# Designing a minibinder for the Obg domain

The surface this binder covers is a patch of β-strands and flanking loops on the Obg domain of the GTPase Obg from Thermosipho africanus. Aromatic and aliphatic side chains fill its middle, and charged residues line its rim.

Target sequence: ADFIDRIVIYVKGGKGGDGSASFRHEKYVPKGGPDGGDGGNGGYVFLKANPNLSTLLSVSEKKKYIAENGENGKGKKMHGRNGKDVVIDVPVGTVVKDFETGEIIADLDKPGMVVCVARGGKGGRGNVHFKSSTMRAPKISERGFEGEERKLVLELKLL

Starting binder, 70 residues: MKEEELLKFEKKTPIMIQLEGDEEEFKKNVKEKAKEAFGEEKVEEVYEIMKKREKKLLKRYRKKKRKRRR

Co-folded model of the target and the binder:
């Protein structure tokens, strides 16, 4: 029972960080201009063919792989850090199928092959991007976007 | 190309990153799938878009320390 050749997993990229809606503090100016930075992108989820694995057992220990969220933007036009990616090691010879359609979407048949299975969400724009003649000090910013999510079937092909 | 159509294509044809792989496999796979999804006349347009996205993914995958700087 230490050999697993078929599993279903859920993968999700991290959420993007929110953009900042901050303002500069300047002496003798009641309200400075916008200086909010962008949020970072969420982490991505990858599968990597690792020739040192012979079973999907290690992957089966977790059923959900969710990458780290991006950090929110900050003042002084400081952008948030991107979230950390997740790399899921699978045996060489692993076929990736979409759970809902059953279609084969990738075949990791060579060592070192990598496929992105869930993108991180894009970071939101800070309030600097929304400055205009009618909105000189905007209090708005974009929220970060959700990462992609999907359900995958991983099958180890017999050769 | 409409972004919605590209997103559907990307879900069926996840971008492959070949750290030591042959770029020709990426090209072949993307072009075959693009032909099936969009027809022969759109293959080159789709390939160029996916090639750009592949380069961004490879850069991100290799630069795991980017979150400390910019």

The binder lays a short strand against the target's Val114 and rests its third helix on the target's Tyr44 and Phe46. Salt bridges reach the target's Asp85, Lys110 and Arg119. Each candidate is built on, and compared with, the best design so far, called the template. Nothing here is measured: the structures and effects on binding are a prediction model's estimates, presumably sensible ones.

## 1. L7M, E10Y and L19W

In the binder's first helix, Leu7 grazes the target's Glu148 and Glu10 forms a salt bridge with the target's Arg119. Leu19, in a binder loop, brushes the target's Gly112.

The candidate is a poorer predicted binder, and the model cannot place it reliably. Losing the salt bridge is a plausible cause, since tyrosine has no charge to offer arginine, but the three effects cannot be separated.

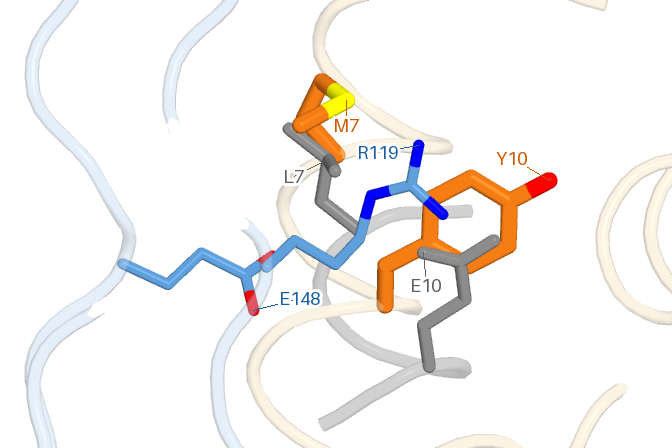
E10Y and L7M are shown with the target's Arg119 and Glu148, with old side chains in gray, new ones in orange and target residues in blue. The close-ups each come from a single predicted structure, whose polar contacts are dashed; a bond that most other predictions lack is treated as absent in the text.

## 2. E10D, P14M and R68Y

The binder's Glu10 pairs with the target's Arg119, and its loop residue Pro14 rests on the target's Ile105 and Val115. Arg68, in the binder's tail, has no lasting partner.

The modelled interface deteriorates, leaving no dependable pose. Aspartate keeps the charge but shortens the reach, and methionine releases the backbone restraint of proline. Either could contribute.

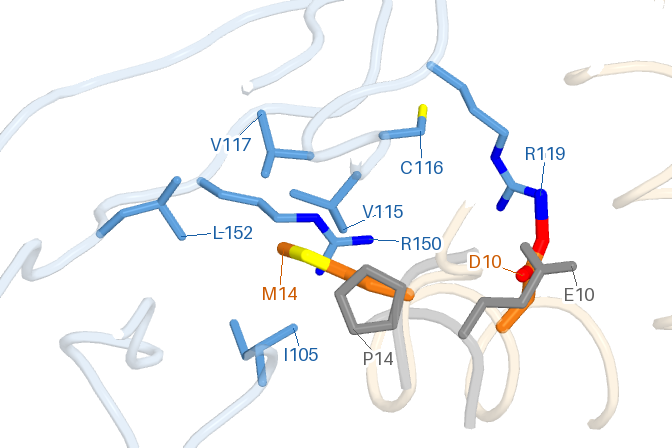
P14M and E10D are shown with target residues including Ile105, Val115 and Arg119.

## 3. L19K, E36N and R60K

The binder's Leu19 only brushes the target's Gly112, and its Glu36, in the second helix, makes no stable contact. Arg60, in the binder's third helix, lies against the target's Tyr44, pairs with Asp85 and hydrogen bonds to the backbone of Gly42 and Gly83.

Predicted binding is about the same, and the template is kept. The binder's Lys60 retains the packing and salt bridge but loses the hydrogen bonds, while its Lys19 and Asn36 find no partner. Elsewhere, binder Gln18 settles against target Met113, and binder Glu25 nears the similarly charged target Asp109. Lysine seems able to do much of arginine's job here.

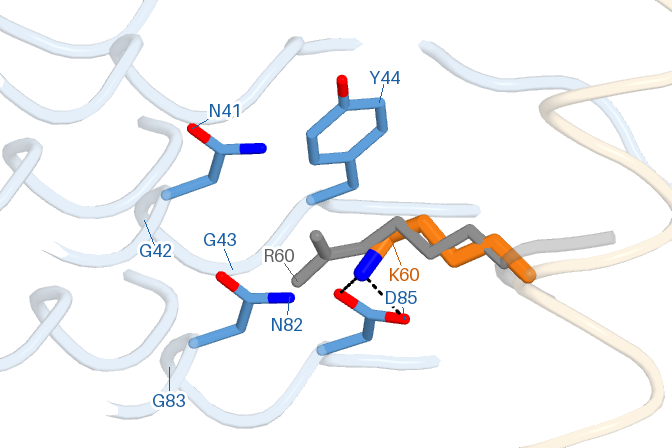
R60K is shown with target residues including Gly42, Tyr44, Gly83 and Asp85.

## 4. M16L, E32S and R60K

Met16, on the binder's strand, nestles among the target's Ala106, Leu108, Met113 and Val115. The binder's Glu32, in the second helix, has no regular contact, and its Arg60 engages the target around Tyr44 and Asp85.

The calculation disfavors this candidate and leaves its placement uncertain. Because R60K is tolerated in candidate 3, suspicion falls on M16L: branched leucine may fit this hydrophobic patch less well than flexible methionine. E32S could also destabilize its helix.

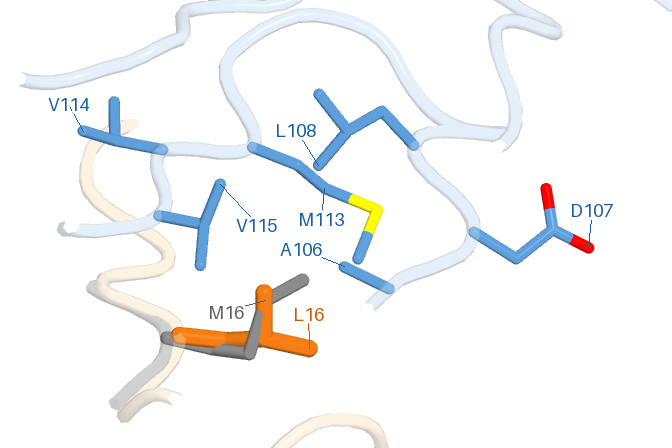
M16L is shown with target residues including Ala106, Leu108, Met113 and Val115.

## 5. E10N, I15L and Y61W

The binder's Glu10 pairs with the target's Arg119, and its loop residue Ile15 skims the target's Val114, Val115, Cys116 and Arg119. Tyr61, in the binder's third helix, covers the target's Phe46 and Val114.

By the model, this candidate is less likely to bind, and its contacts cannot be read with confidence. Every candidate that replaces the binder's Glu10 has fallen behind, which suggests that the salt bridge matters, although none changes that residue alone.

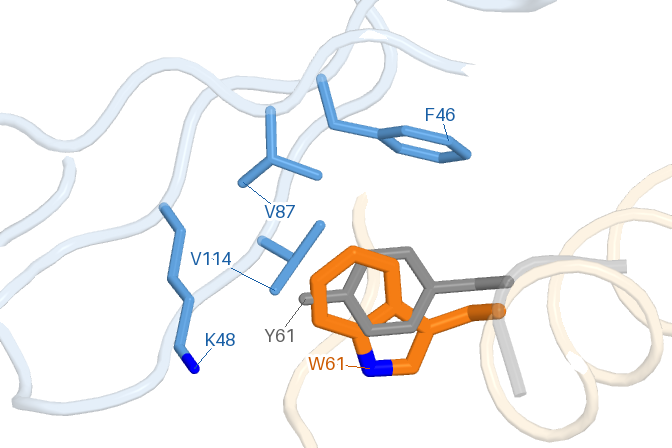
Y61W is shown with the target's Phe46, Lys48, Val87 and Val114.

## 6. P14Y

A single substitution replaces the binder's Pro14, which sits on the target's Ile105 and Val115.

The calculation rates the candidate about level with the template, which stays. The pose is uncertain, so contacts cannot explain the result. Proline does not appear essential, which tentatively shifts suspicion in candidate 2 toward E10D.

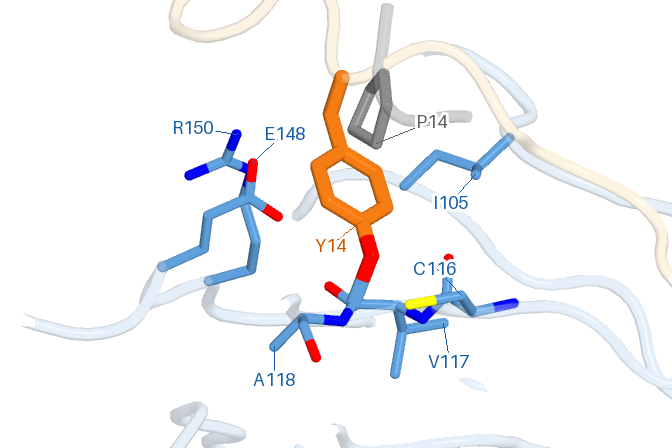
P14Y is shown with target residues including Ile105, Cys116 and Arg150, with the old binder overlaid on the new pose.

## 7. R53A, L57H and R60H

All three positions lie in the binder's third helix. Its Arg53 sits near the target's Arg119, a like charge, and its Leu57 presses on the target's Tyr44, Phe46 and Cys116. Its Arg60 holds the target's Tyr44, Asp85 and nearby backbone.

The modelled interaction gets weaker, and no clear pose emerges. Histidine is more polar than leucine, and it is shorter than arginine and mostly uncharged. Those costs may outweigh any relief from repulsion.

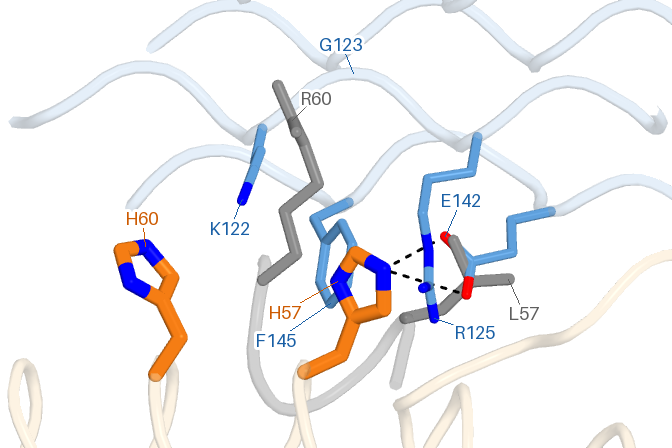
L57H and R60H are shown with target residues including Lys122, Arg125 and Phe145, with the old binder overlaid on the new pose.

## 8. Y61W

This substitution from candidate 5 now appears alone, replacing the binder's Tyr61 over the target's Phe46 and Val114.

Predicted binding hardly changes, and the template stands. The model gives no trustworthy position for the larger ring. The result suggests that the setback in candidate 5 involves E10N or I15L.

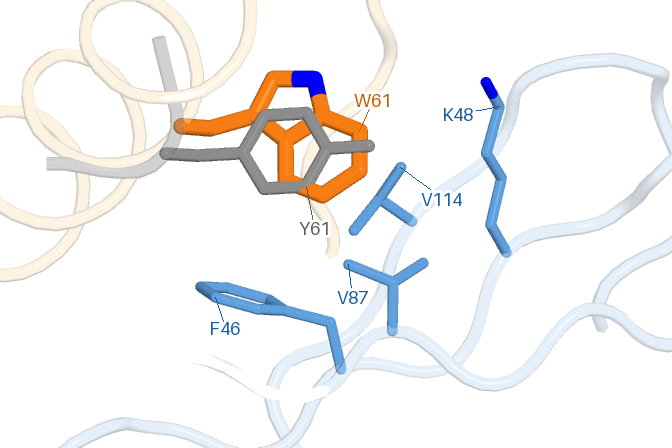
Y61W is shown beside the target's Phe46, Lys48, Val87 and Val114.

## 9. Q18K, L19K and L57F

The binder's strand residue Gln18 and neighboring Leu19 lightly touch the target's Met113 and Gly112, respectively. Its Leu57 lies on the target's Tyr44, Phe46 and Cys116.

The result is a poorer predicted binder with no settled pose. L19K is tolerated in candidate 3, so the other substitutions are likelier causes. A rigid phenylalanine may crowd the target's aromatic rings, or lysine may suit binder position 18 poorly.

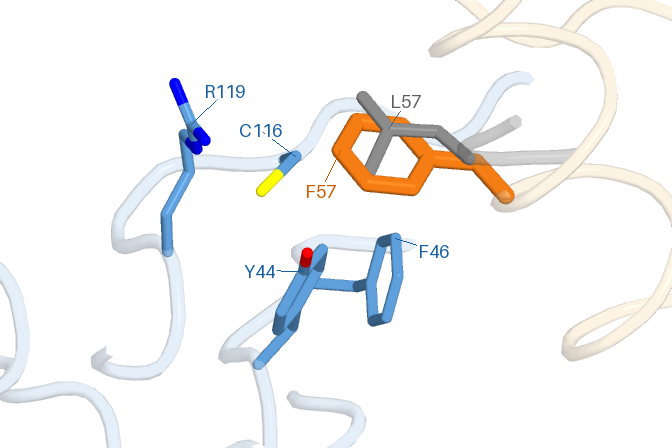
L57F is shown with the target's Tyr44, Phe46, Cys116 and Arg119.

## 10. K2S, K64S and K67R

The binder's Lys2 is near its N-terminus, and its Lys64 and Lys67 lie late in the third helix. None touches the target consistently.

The modelled interface improves, and this candidate becomes the template. The binder's Ser64 sits against the target's Asp85 and hydrogen bonds to it. The binder's Arg67 hydrogen bonds to the backbone of the target's Asn82 and lies along Arg81 and Lys84, despite their positive charge. Binder Ser2 stays free, and binder Glu25 approaches target Asp109. The gain probably comes from extending the helix's grip along the target loop, though no single substitution can be credited.

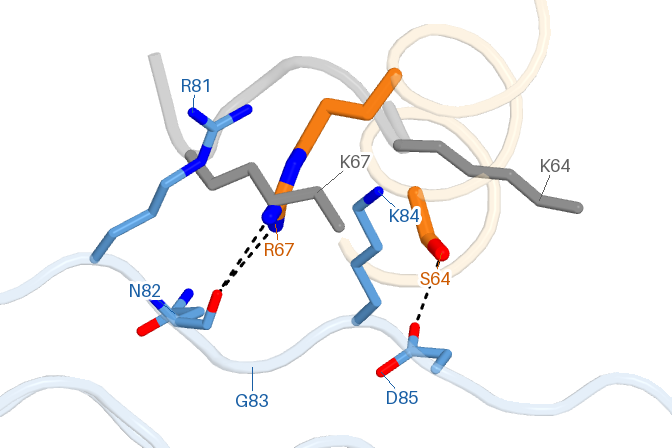
K67R and K64S are shown with the target's Arg81 through Asp85, with the old binder overlaid on the new pose.

## 11. E20I

Glu20 lies in the loop after the binder's strand and has no persistent contact with the target.

The modelled interaction is about as strong as before, so the substitution is not carried forward. Binder Ile20 just reaches target Pro111. The binder's Lys11, Leu19 and Asp22 gain contacts with the target's Glu148, Gly112 and Lys110, respectively. Meanwhile, binder Met16 loses target Leu108, and binder Arg53 moves away from target Arg119. These shifts may roughly cancel.

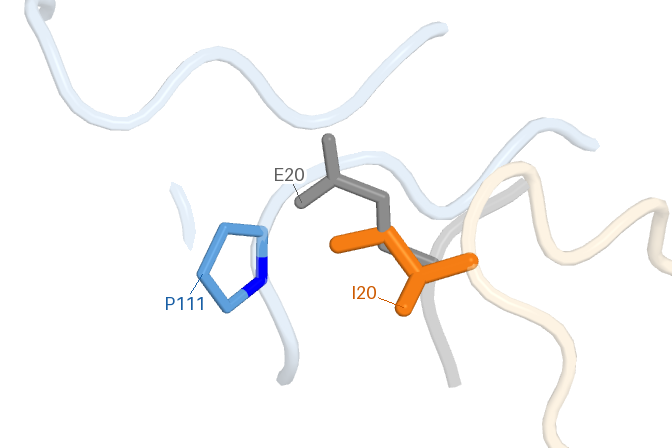
E20I is shown with the target's Pro111.

## 12. I17F, N29R and L57M

Ile17, on the binder's strand, packs against the target's Val114 and pairs with its backbone. The binder's Asn29, in the second helix, has no steady partner, and its Leu57 covers the target's Tyr44, Phe46 and Cys116.

This candidate is favored by the calculation and becomes the template. Binder Phe17 keeps the old contacts and also reaches target Phe46. Binder Arg29 hydrogen bonds to the backbone of target Ile105, and binder Met57 occupies the same patch as leucine. The binder's Gln18 and Leu19 gain hydrogen bonds to the target backbone at Pro111 and Gly112, respectively. Added aromatic packing and longer strand pairing plausibly explain the gain, which belongs to the substitutions as a group.

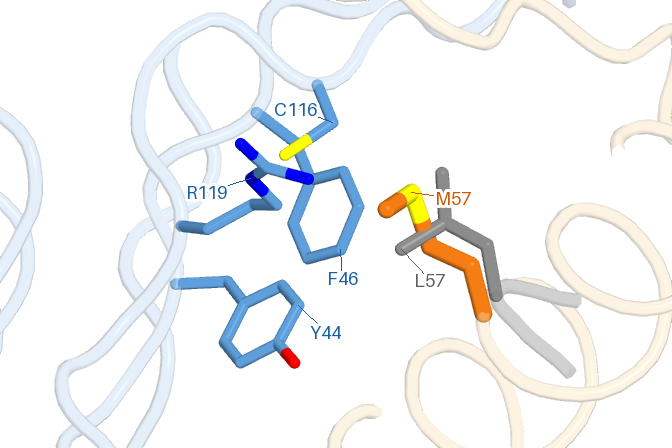
L57M is shown with the target's Tyr44, Phe46, Cys116 and Arg119.

## 13. Y61F

In this template, the binder's Tyr61 contacts the target's Phe46, Val87 and Val114. The substitution removes only its hydroxyl group.

The candidate is a better predicted binder and takes over as the template. Binder Phe61 has the same neighbors. Elsewhere, binder Glu10 loses its packing against target Arg119 but keeps the salt bridge, and binder Glu25 lies close to target Asp109. These contacts do not explain the gain. Perhaps a wholly nonpolar ring suits this hydrophobic site better than tyrosine or tryptophan, which both carry a polar group.

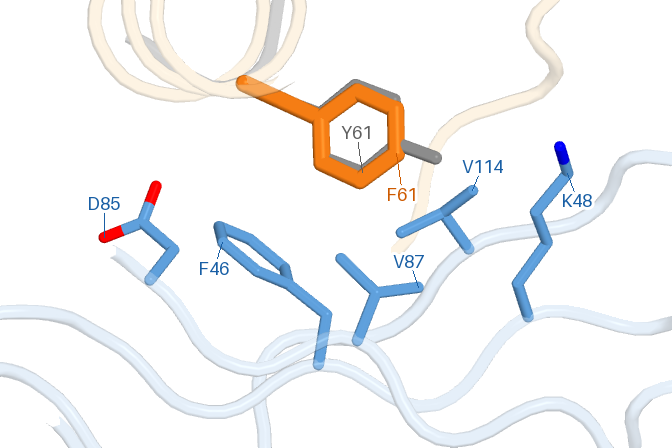
Y61F is shown with target residues including Phe46, Val87 and Val114.

## 14. Q18V, S64K and R67K

The binder's Gln18 hydrogen bonds to the backbone of the target's Pro111, and its Ser64 to the target's Asp85. Its Arg67 now merely lies near the target's Arg81.

The modelled interaction gets much weaker, no reliable pose remains, and the template is kept. Valine has no side-chain group for hydrogen bonding, and the lysines undo two substitutions from candidate 10. Loosening both the strand and the helix end may account for the size of the loss.

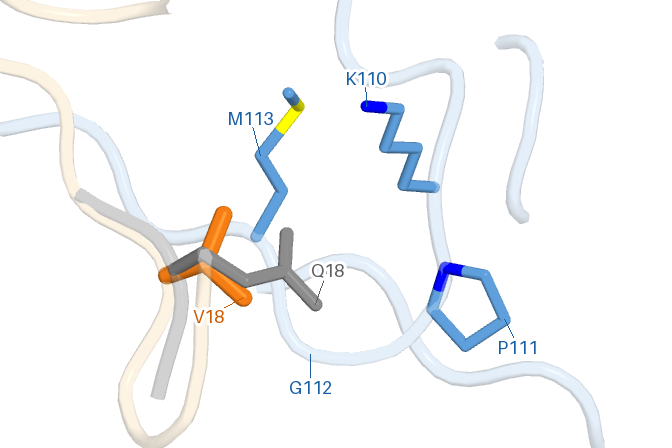
Q18V is shown with the target's Lys110, Pro111, Gly112 and Met113.

## The resulting design

Candidate 13 is the best overall, carrying K2S, I17F, N29R, L57M, Y61F, K64S and K67R. It is a far better predicted binder than the starting design, although confidence in its modelled interface is only moderate.

Final sequence: MSEEELLKFEKKTPIMFQLEGDEEEFKKRVKEKAKEAFGEEKVEEVYEIMKKREKKMLKRFRKSKRRRRR

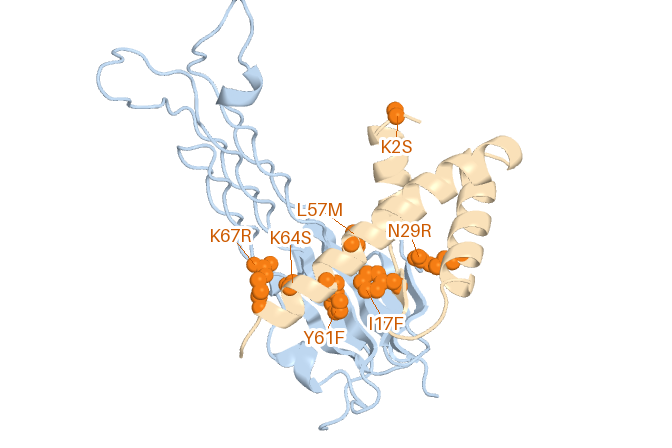
The whole final complex is shown with the target in pale blue, the binder in pale orange and side chains that differ from the start as orange spheres.

## What this target wants from a binder

The predictions favor backbone pairing beside a hydrophobic center. Binder positions 15, 17 and 19 hydrogen bond to the backbone of the target's Cys116, Val114 and Gly112, while binder Met16 covers target Met113 and Val115. Around the target's Phe46, the favored design has phenylalanine at binder positions 17 and 61 and flexible methionine at 57. Of these, only Y61F shows its benefit in isolation.

At the rim, the predictions favor matched polar groups. The binder's Glu10 faces the target's Arg119, and a long positive side chain at binder position 60 joins a serine at 64 around the target's Asp85. The binder's Gln18 and Arg29 reach exposed target backbone.

The calculation argues against replacing the binder's Glu10 or Met16, or placing histidine or phenylalanine at 57, histidine at 60, or valine or lysine at 18. Each of these warnings is an inference from candidates with several substitutions.